Mutating a nanobody against TsaE

The target is the tRNA threonylcarbamoyladenosine biosynthesis protein TsaE from unclassified Candidatus Gracilibacteria.

Target sequence: MQKNEQIFEISDEKSLENIVPKLKKGDKIFFYGDLGAGKTTFIRAILRKFFDDEKIIVRSPTYTYYQEYGDATHGKVFHFDLYRLDDLENFYLIGGDEIIQNSESIALIEWPEILGDSVQPTKKIFISYDENSGKRIFRIEENQ

Starting nanobody, numbered sequentially rather than by an antibody scheme: EVQLVESGGGLVQAGGSLRLSCVASGITLGNGMQAWYRQPPGNERDWVATIVGGDTRYADSVKGRFTVSRDNAKNTLYLQMNSLEPEDTATYYCWDAMNNIWGQGTLVTVSS

Backbone model:
């Protein structure tokens, strides 16, 4: 079975705009990569393009576990950072399952490993840094 | 051909130890992101541990008992499992994130 994936090599943060995926209602996007690989920076680019608003401030919601973004035109997008969670029950306690089950919501999830098979992503994004080339590599997989 | 091959599973008494190995071929594990997952009989696959760069993270159920590590000279990922409990019974899988490649799994059975 052939994967539906795209691979991009980026050395300039401004070029991220050119590779951001289009979001649709119900998207659950898992972001994989090391600390400092560029997950939050890419999420910032995604949110800015989706809401057509270059002024959106995006930080990883490490202490609050997620941050909500939205307006009347585009609906709601939730940015999760699950790095500090080590028990799936805690994902439920913060209301994460209610957000994920809502077919109108979009979820952008950093450190999704704890979710295991309990949440099926619509996209997976893998971000790594190649020390030899000095470039970041973005692999974007789509489920259909 | 790109493969991850797990080994080291088996039957062990509660309180015992096992070390699982995951040998990669066709890719280099390097400082990349790899993880162990497990699938208990009749259940969904659960996250166990992640190693990425020099950092490790563990599910709460295995903290203090399991250790993930990597030997780049042997291109092998390890899971040291100590103080095993019957609830640890599962098929254990290794996963390489960058290539999204899973191993075939190795069965661990912990008897009381």
């Amino acid at each position: 079975m052939q994967k539906n994936e795209q691979i991009f090599e980026i050395s300039d943060e401004k070029s991220l705009e050119n590779i951001v995926p289009k979001l649709k209602k119900g998207d659950k996007i898992f972001f994989y990569g090391d600390l400092g690989a560029g997950k939050t920076t890419f999420i910032r680019a995604i949110l800015r393009k989706f809401f057509d608003d270059e002024k959106i401030i995006v930080r990883s919601p490490t202490y609050t576990y997620y941050q909500e973004y939205g307006d009347a035109t585009h609906g709601k997008v939730f940015h999760f950072d699950l790095y500090r969670l080590d028990d799936l029950e805690n994902f439920y306690l913060i209301g994460g399952d209610e957000i994920i089950q809502n077919s109108e919501s979009i979820a952008l999830i950093e450190w999704p490993e704890i979710l295991g098979d309990s949440v099926q992503p619509t996209k997976k994004i893998f971000i790594s840094y190649d020390e030899n080339s000095g470039k970041r590599i973005f692999r974007i997989e789509e489920n259909q | 051909e790109v493969q991850l091959v797990e080994s080291g599973g088996g039957l062990v008494q509660a309180g015992g130890s096992l070390r699982l190995s995951c040998v990669a071929s066709g890719i280099t594990l390097g400082n990349g992101m790899q993880a162990w997952y497990r699938q208990p009989p009749g259940n969904e696959r659960d996250w166990v541990a992640t190693i990425v760069g020099g950092d490790t993270r563990y599910a709460d159920s295995v903290k203090g008992r399991f250790t993930v590590s990597r030997d780049n000279a042997k291109n092998t990922l390890y899971l040291q499992m100590n103080s095993l409990e019957p609830e640890d019974t599962a098929t254990y899988y290794c996963w390489d994130a960058m290539n999204n490649i899973w191993g075939q799994g190795t069965l661990v059975t912990v008897s009381s």

Every structure and outcome here comes from computation, not from an assay.

Does Thr50 to His push the nanobody's predicted affinity up or down? Down, and by a long way. Thr50, in the binder's CDR2, makes a hydrogen bond to the target's Glu113. With histidine there, the complex can no longer be modelled with confidence. The ring may be too bulky for a space that suits threonine, and the starting sequence remains the working design.

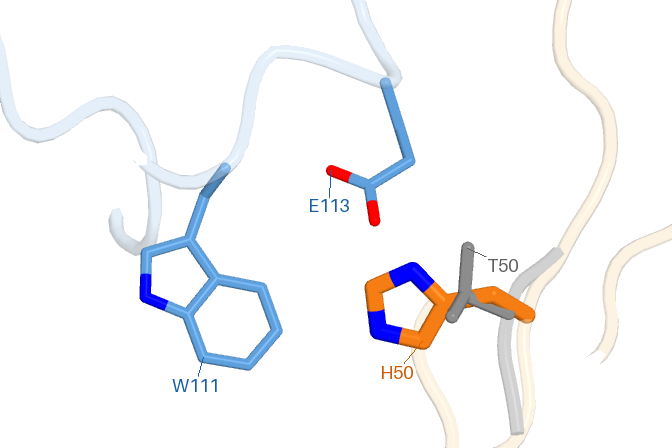
Thr50 to His, with the old side chain in gray, the new one in orange, and the target's Trp111 and Glu113 in blue. These views use one predicted model apiece and draw its polar contacts as dashes; some don't hold up in repeat predictions, and the text doesn't count them.

Is Asn100 to Ala a predicted upgrade over the working design? No, it is a large downgrade. In CDR3, Asn100 rests against the target's Phe126 and Glu141 and forms a hydrogen bond with the glutamate. The alanine variant has no reliable placement on the target, possibly because a methyl group offers neither the reach nor the polar group of asparagine.

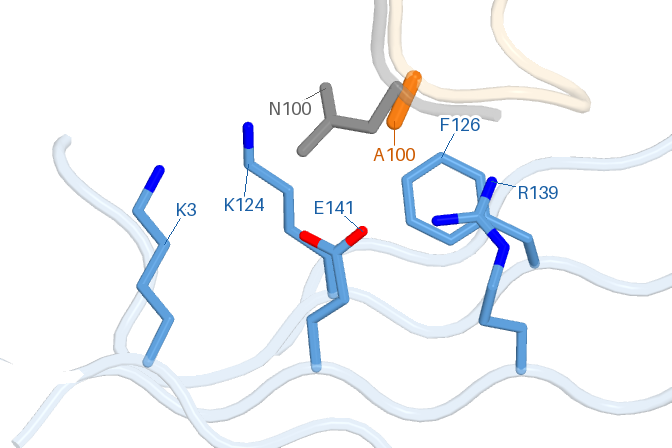
Asn100 to Ala, near the target's Phe126, Arg139 and Glu141.

What does Thr56 to Lys do to binding? Predicted binding becomes stronger. Neither residue keeps up a contact with the target from this CDR2 position, so the contacts do not explain the gain. Lys56 goes into the working design.

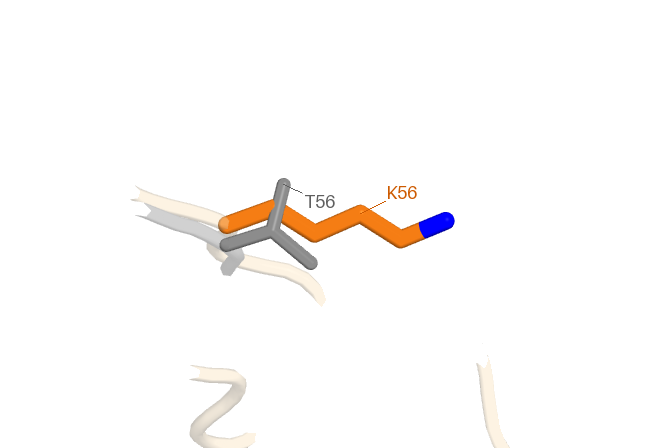
Thr56 to Lys, with no target residue close enough to be drawn.

Would Met98 to Glu be worth keeping? No, computed binding declines sharply. Met98 in CDR3 lies against the target's Phe126 and Ser128, while its backbone makes a hydrogen bond to Arg139. No trustworthy arrangement emerges for the variant. A likely reason is that a carboxylate, which is costly to strip of water, is a poor substitute for a flexible, nonpolar chain beside an aromatic ring.

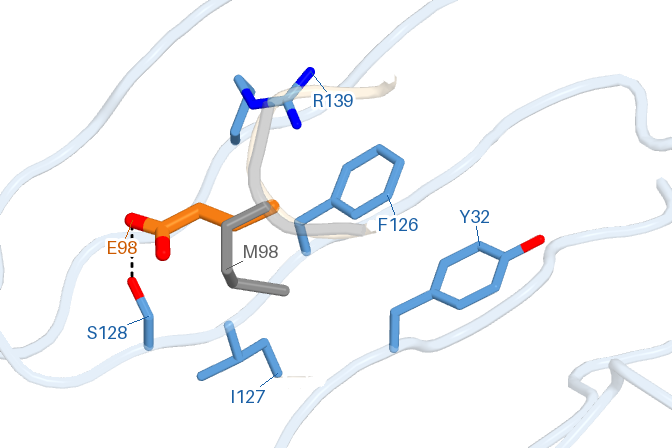
Met98 to Glu, with the target's Tyr32, Phe126, Ser128 and Arg139.

Is Arg57 to Glu predicted to strengthen or weaken binding? It is predicted to weaken it greatly. Arg57 in CDR2 leans on the target's Tyr83 and forms a salt bridge with Glu113. Reversing the charge would put one acid near another, which may be why the variant's position on the target becomes uncertain. The arginine stays.

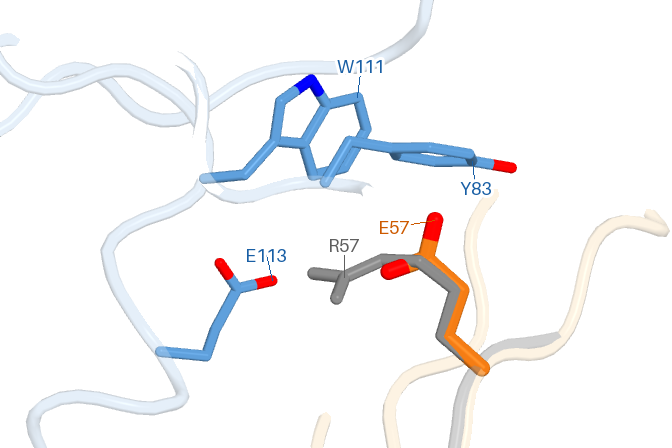
Arg57 to Glu, with the variant laid onto the earlier design's pose beside the target's Tyr83, Trp111 and Glu113.

Does Ala97 to Gly move the modelled affinity up or down? Steeply down. Alanine at this CDR3 position only grazes the target's Phe126, and glycine does the same, so the contacts leave the drop unexplained. One possibility is that glycine loosens the loop and removes what little nonpolar bulk the position has.

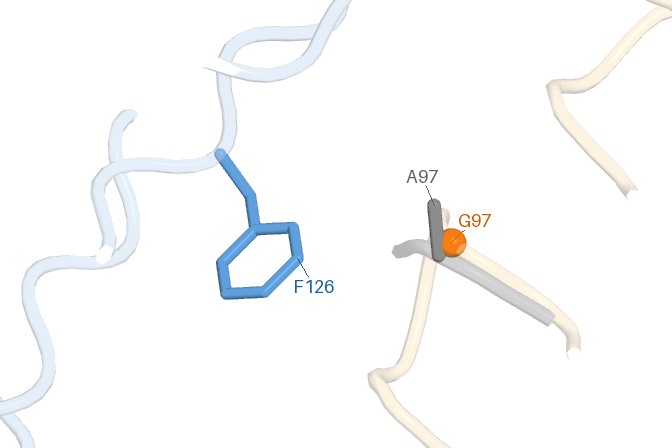
Ala97 to Gly, next to the target's Phe126.

Is Asn100 to Gln an upgrade for binding? No, the prediction is a major downgrade. Glutamine still touches the target's Phe126, but the contact with Glu141 is gone, hydrogen bond included. Both side chains end in an amide, and glutamine is just one carbon longer. Together with the alanine step, this suggests that the position needs its polar group at a particular distance from the backbone.

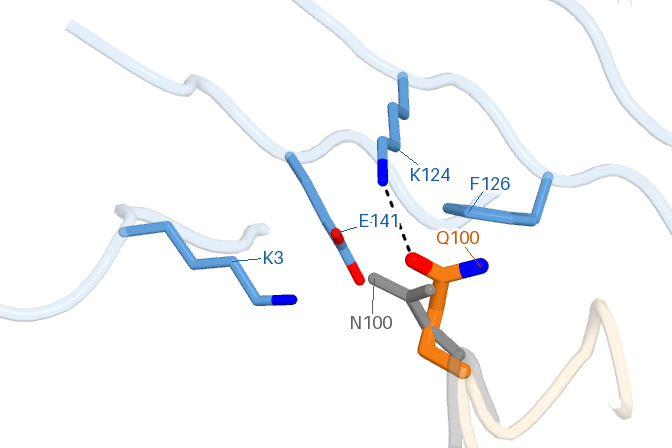
Asn100 to Gln, among the target's Lys3, Lys124, Phe126 and Glu141.

What consequence does Ala97 to Ile have for binding? Modelled binding becomes stronger. Where alanine only brushes the target's Phe126, isoleucine sits against Tyr32, and a branched hydrocarbon is a plausible match for that aromatic ring.

The interface also shifts elsewhere. The binder's Tyr37 gains a hydrogen bond to the backbone of the target's Glu113, and the binder's Trp47 reaches the target's Asp86. Met33 in CDR1 trades the target's Tyr32 and Glu113 for Asp34, and the binder's Thr50 loses its hydrogen bond to Glu113, so that bond appears dispensable here. The gain may reflect this whole adjustment as much as the new contact. Ile97 joins Lys56 in the working design.

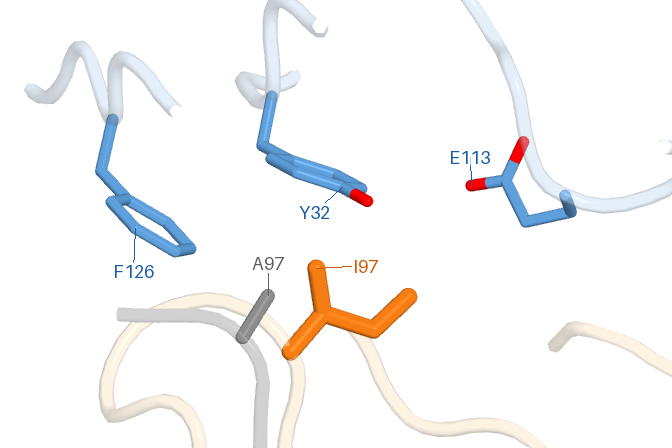
Ala97 to Ile, with the target's Tyr32, Glu113 and Phe126.

If Ala59 to Tyr were adopted, would it be worth keeping? Yes, predicted binding improves. Alanine at this CDR2 position hardly reaches the target's Asp86. Tyrosine lies against Asp86, Asp87, Leu88 and Ile114, and makes hydrogen bonds to Asp87 and the backbone of Leu88. A broad ring tipped with a hydroxyl seems well suited to this partly acidic, partly nonpolar patch. The binder's Trp47 gives up its contact with Asp86, and Tyr59 is carried forward.

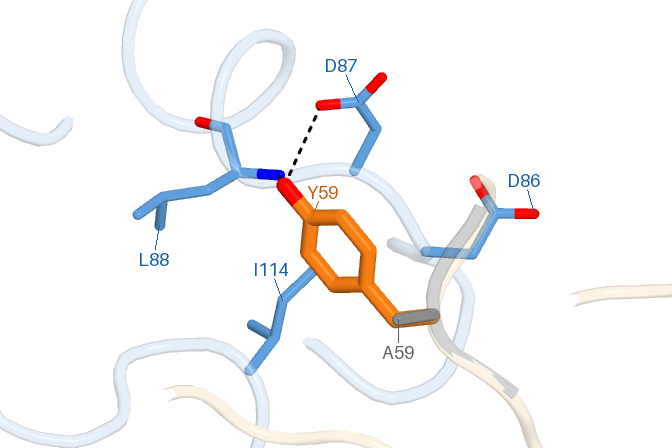
Ala59 to Tyr, beside the target's Asp86, Asp87, Leu88 and Ile114.

Is the Arg57 to Phe variant expected to bind more strongly or more weakly? It is expected to bind far more weakly. Phenylalanine keeps the contact with the target's Tyr83 but cannot form the salt bridge with Glu113. The binder's Met33 also slips away from the target's Asp34, and the binder's Tyr37 no longer fits snugly against Glu113. Touching Tyr83 is apparently not enough without the positive charge.

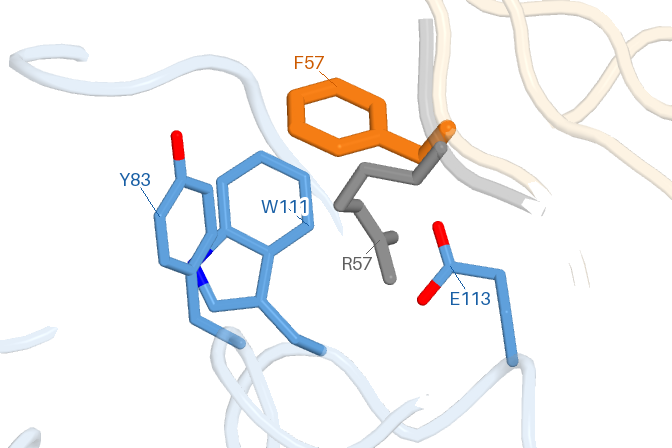
Arg57 to Phe, with the target's Tyr83, Trp111 and Glu113.

Does Met98 to Arg send the computed affinity up or down? Far down. In the working design, Met98 now nestles among the target's Tyr32, Gly33, Phe126 and Ile127, still with its backbone bonded to Arg139. The arginine variant cannot be placed with any certainty. Since both charges fare badly here, the site probably calls for a nonpolar side chain.

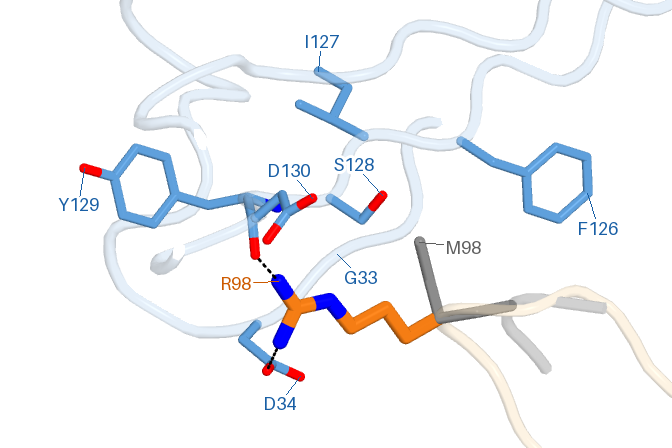
Met98 to Arg, near the target's Gly33, Asp34, Phe126 and Ile127.

Is Tyr58 to Thr an upgrade over the working design? No, it is a sideways move in predicted binding. Either residue at this CDR2 position makes only glancing contact with the target's Asp86, so there seems to be little to gain or lose. The working design keeps Tyr58.

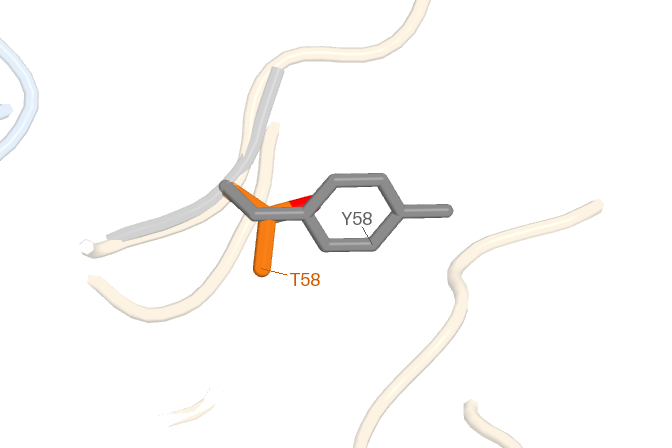
Tyr58 to Thr, with no target residue near enough to appear.

What happens to binding with Tyr59 to Asp? It is predicted to become weaker. The tyrosine's hydrogen bonds disappear, along with its fit against the target's Asp86, Asp87, Leu88 and Ile114. In their place, aspartate brings a negative charge close to Asp87. Lost contact and repulsion may both contribute, and this step cannot separate them.

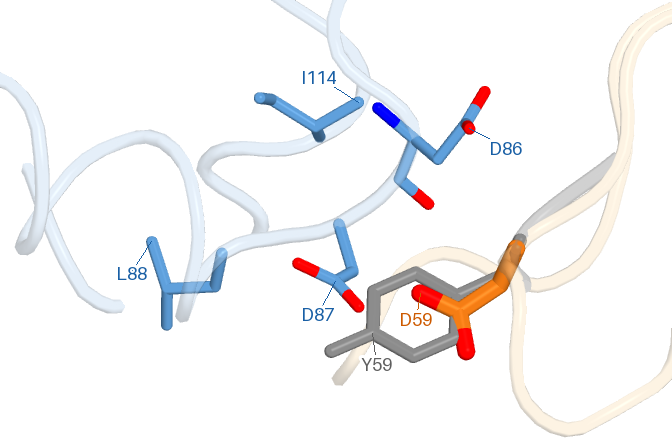
Tyr59 to Asp, with the target's Asp86, Asp87, Leu88 and Ile114.

Would Arg57 to Thr be worth adopting? No, modelled binding falls heavily. Threonine still meets the target's Tyr83, but the salt bridge to Glu113 is lost. An acidic, an aromatic and a small polar replacement have now each cost a great deal, which points to the charge pair as the arginine's main contribution.

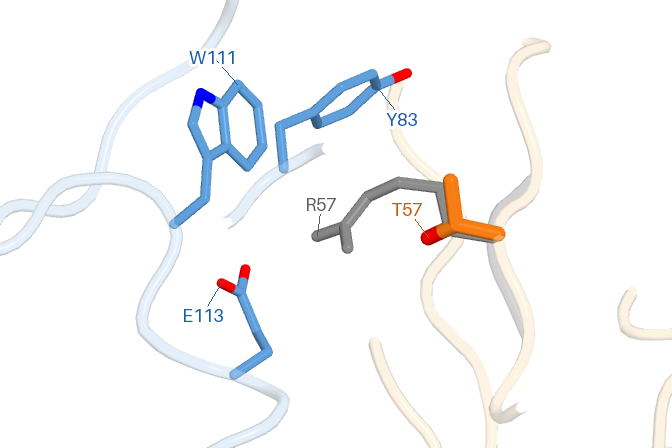
Arg57 to Thr, near the target's Tyr83, Trp111 and Glu113.

Is Ile97 to Leu predicted to strengthen or weaken binding? It is predicted to weaken it. Both isomers touch the target's Tyr32, and the differences lie with their neighbors. The binder's Trp95 gains contact with the target's Phe126, but its Met98 parts from the target's Tyr32 and Gly33, and its Met33 from Asp34. Isoleucine branches closer to the backbone, and that shape may hold the surrounding side chains in a better arrangement. Ile97 stays.

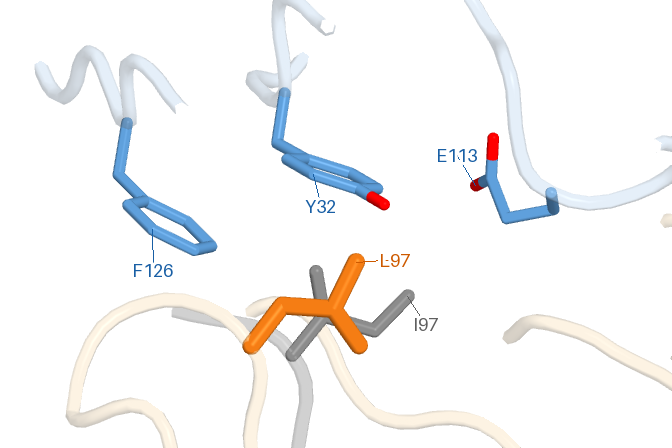
Ile97 to Leu, with the target's Tyr32, Glu113 and Phe126.

The best design overall combines three mutations: Thr56 to Lys, Ala97 to Ile and Ala59 to Tyr. It is predicted to bind far better than the starting nanobody, and its interface is modelled with confidence.

Final sequence: EVQLVESGGGLVQAGGSLRLSCVASGITLGNGMQAWYRQPPGNERDWVATIVGGDKRYYDSVKGRFTVSRDNAKNTLYLQMNSLEPEDTATYYCWDIMNNIWGQGTLVTVSS

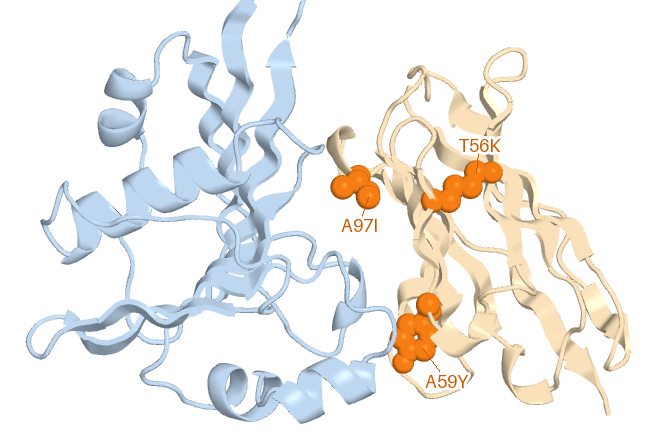
The whole final complex, with the target in pale blue, the binder in pale orange, and the side chains that differ from the start as orange spheres.

On the acidic part of this target, the predictions favor a binder that supplies positive charge and hydrogen bonds. They favor arginine at binder position 57, paired with the target's Glu113, and tyrosine at 59, covering the target's Asp86 to Leu88 and Ile114. The binder's framework adds salt bridges from Arg45 to the target's Asp117 and from Lys63 to Asp86, while its Tyr37 and Trp47 meet Glu113, though no step tests these. Lysine at 56 is also preferred, for reasons the contacts do not reveal.

Around the target's Tyr32 and Phe126, the predictions favor nonpolar CDR3 side chains of a particular shape: isoleucine at 97 and methionine at 98, with asparagine at 100 to bond with the target's Glu141. In the binder, they argue against either charge at 98, glycine or leucine at 97, a shorter or longer side chain at 100, histidine at 50, an acid at 59, and giving up the positive charge at 57.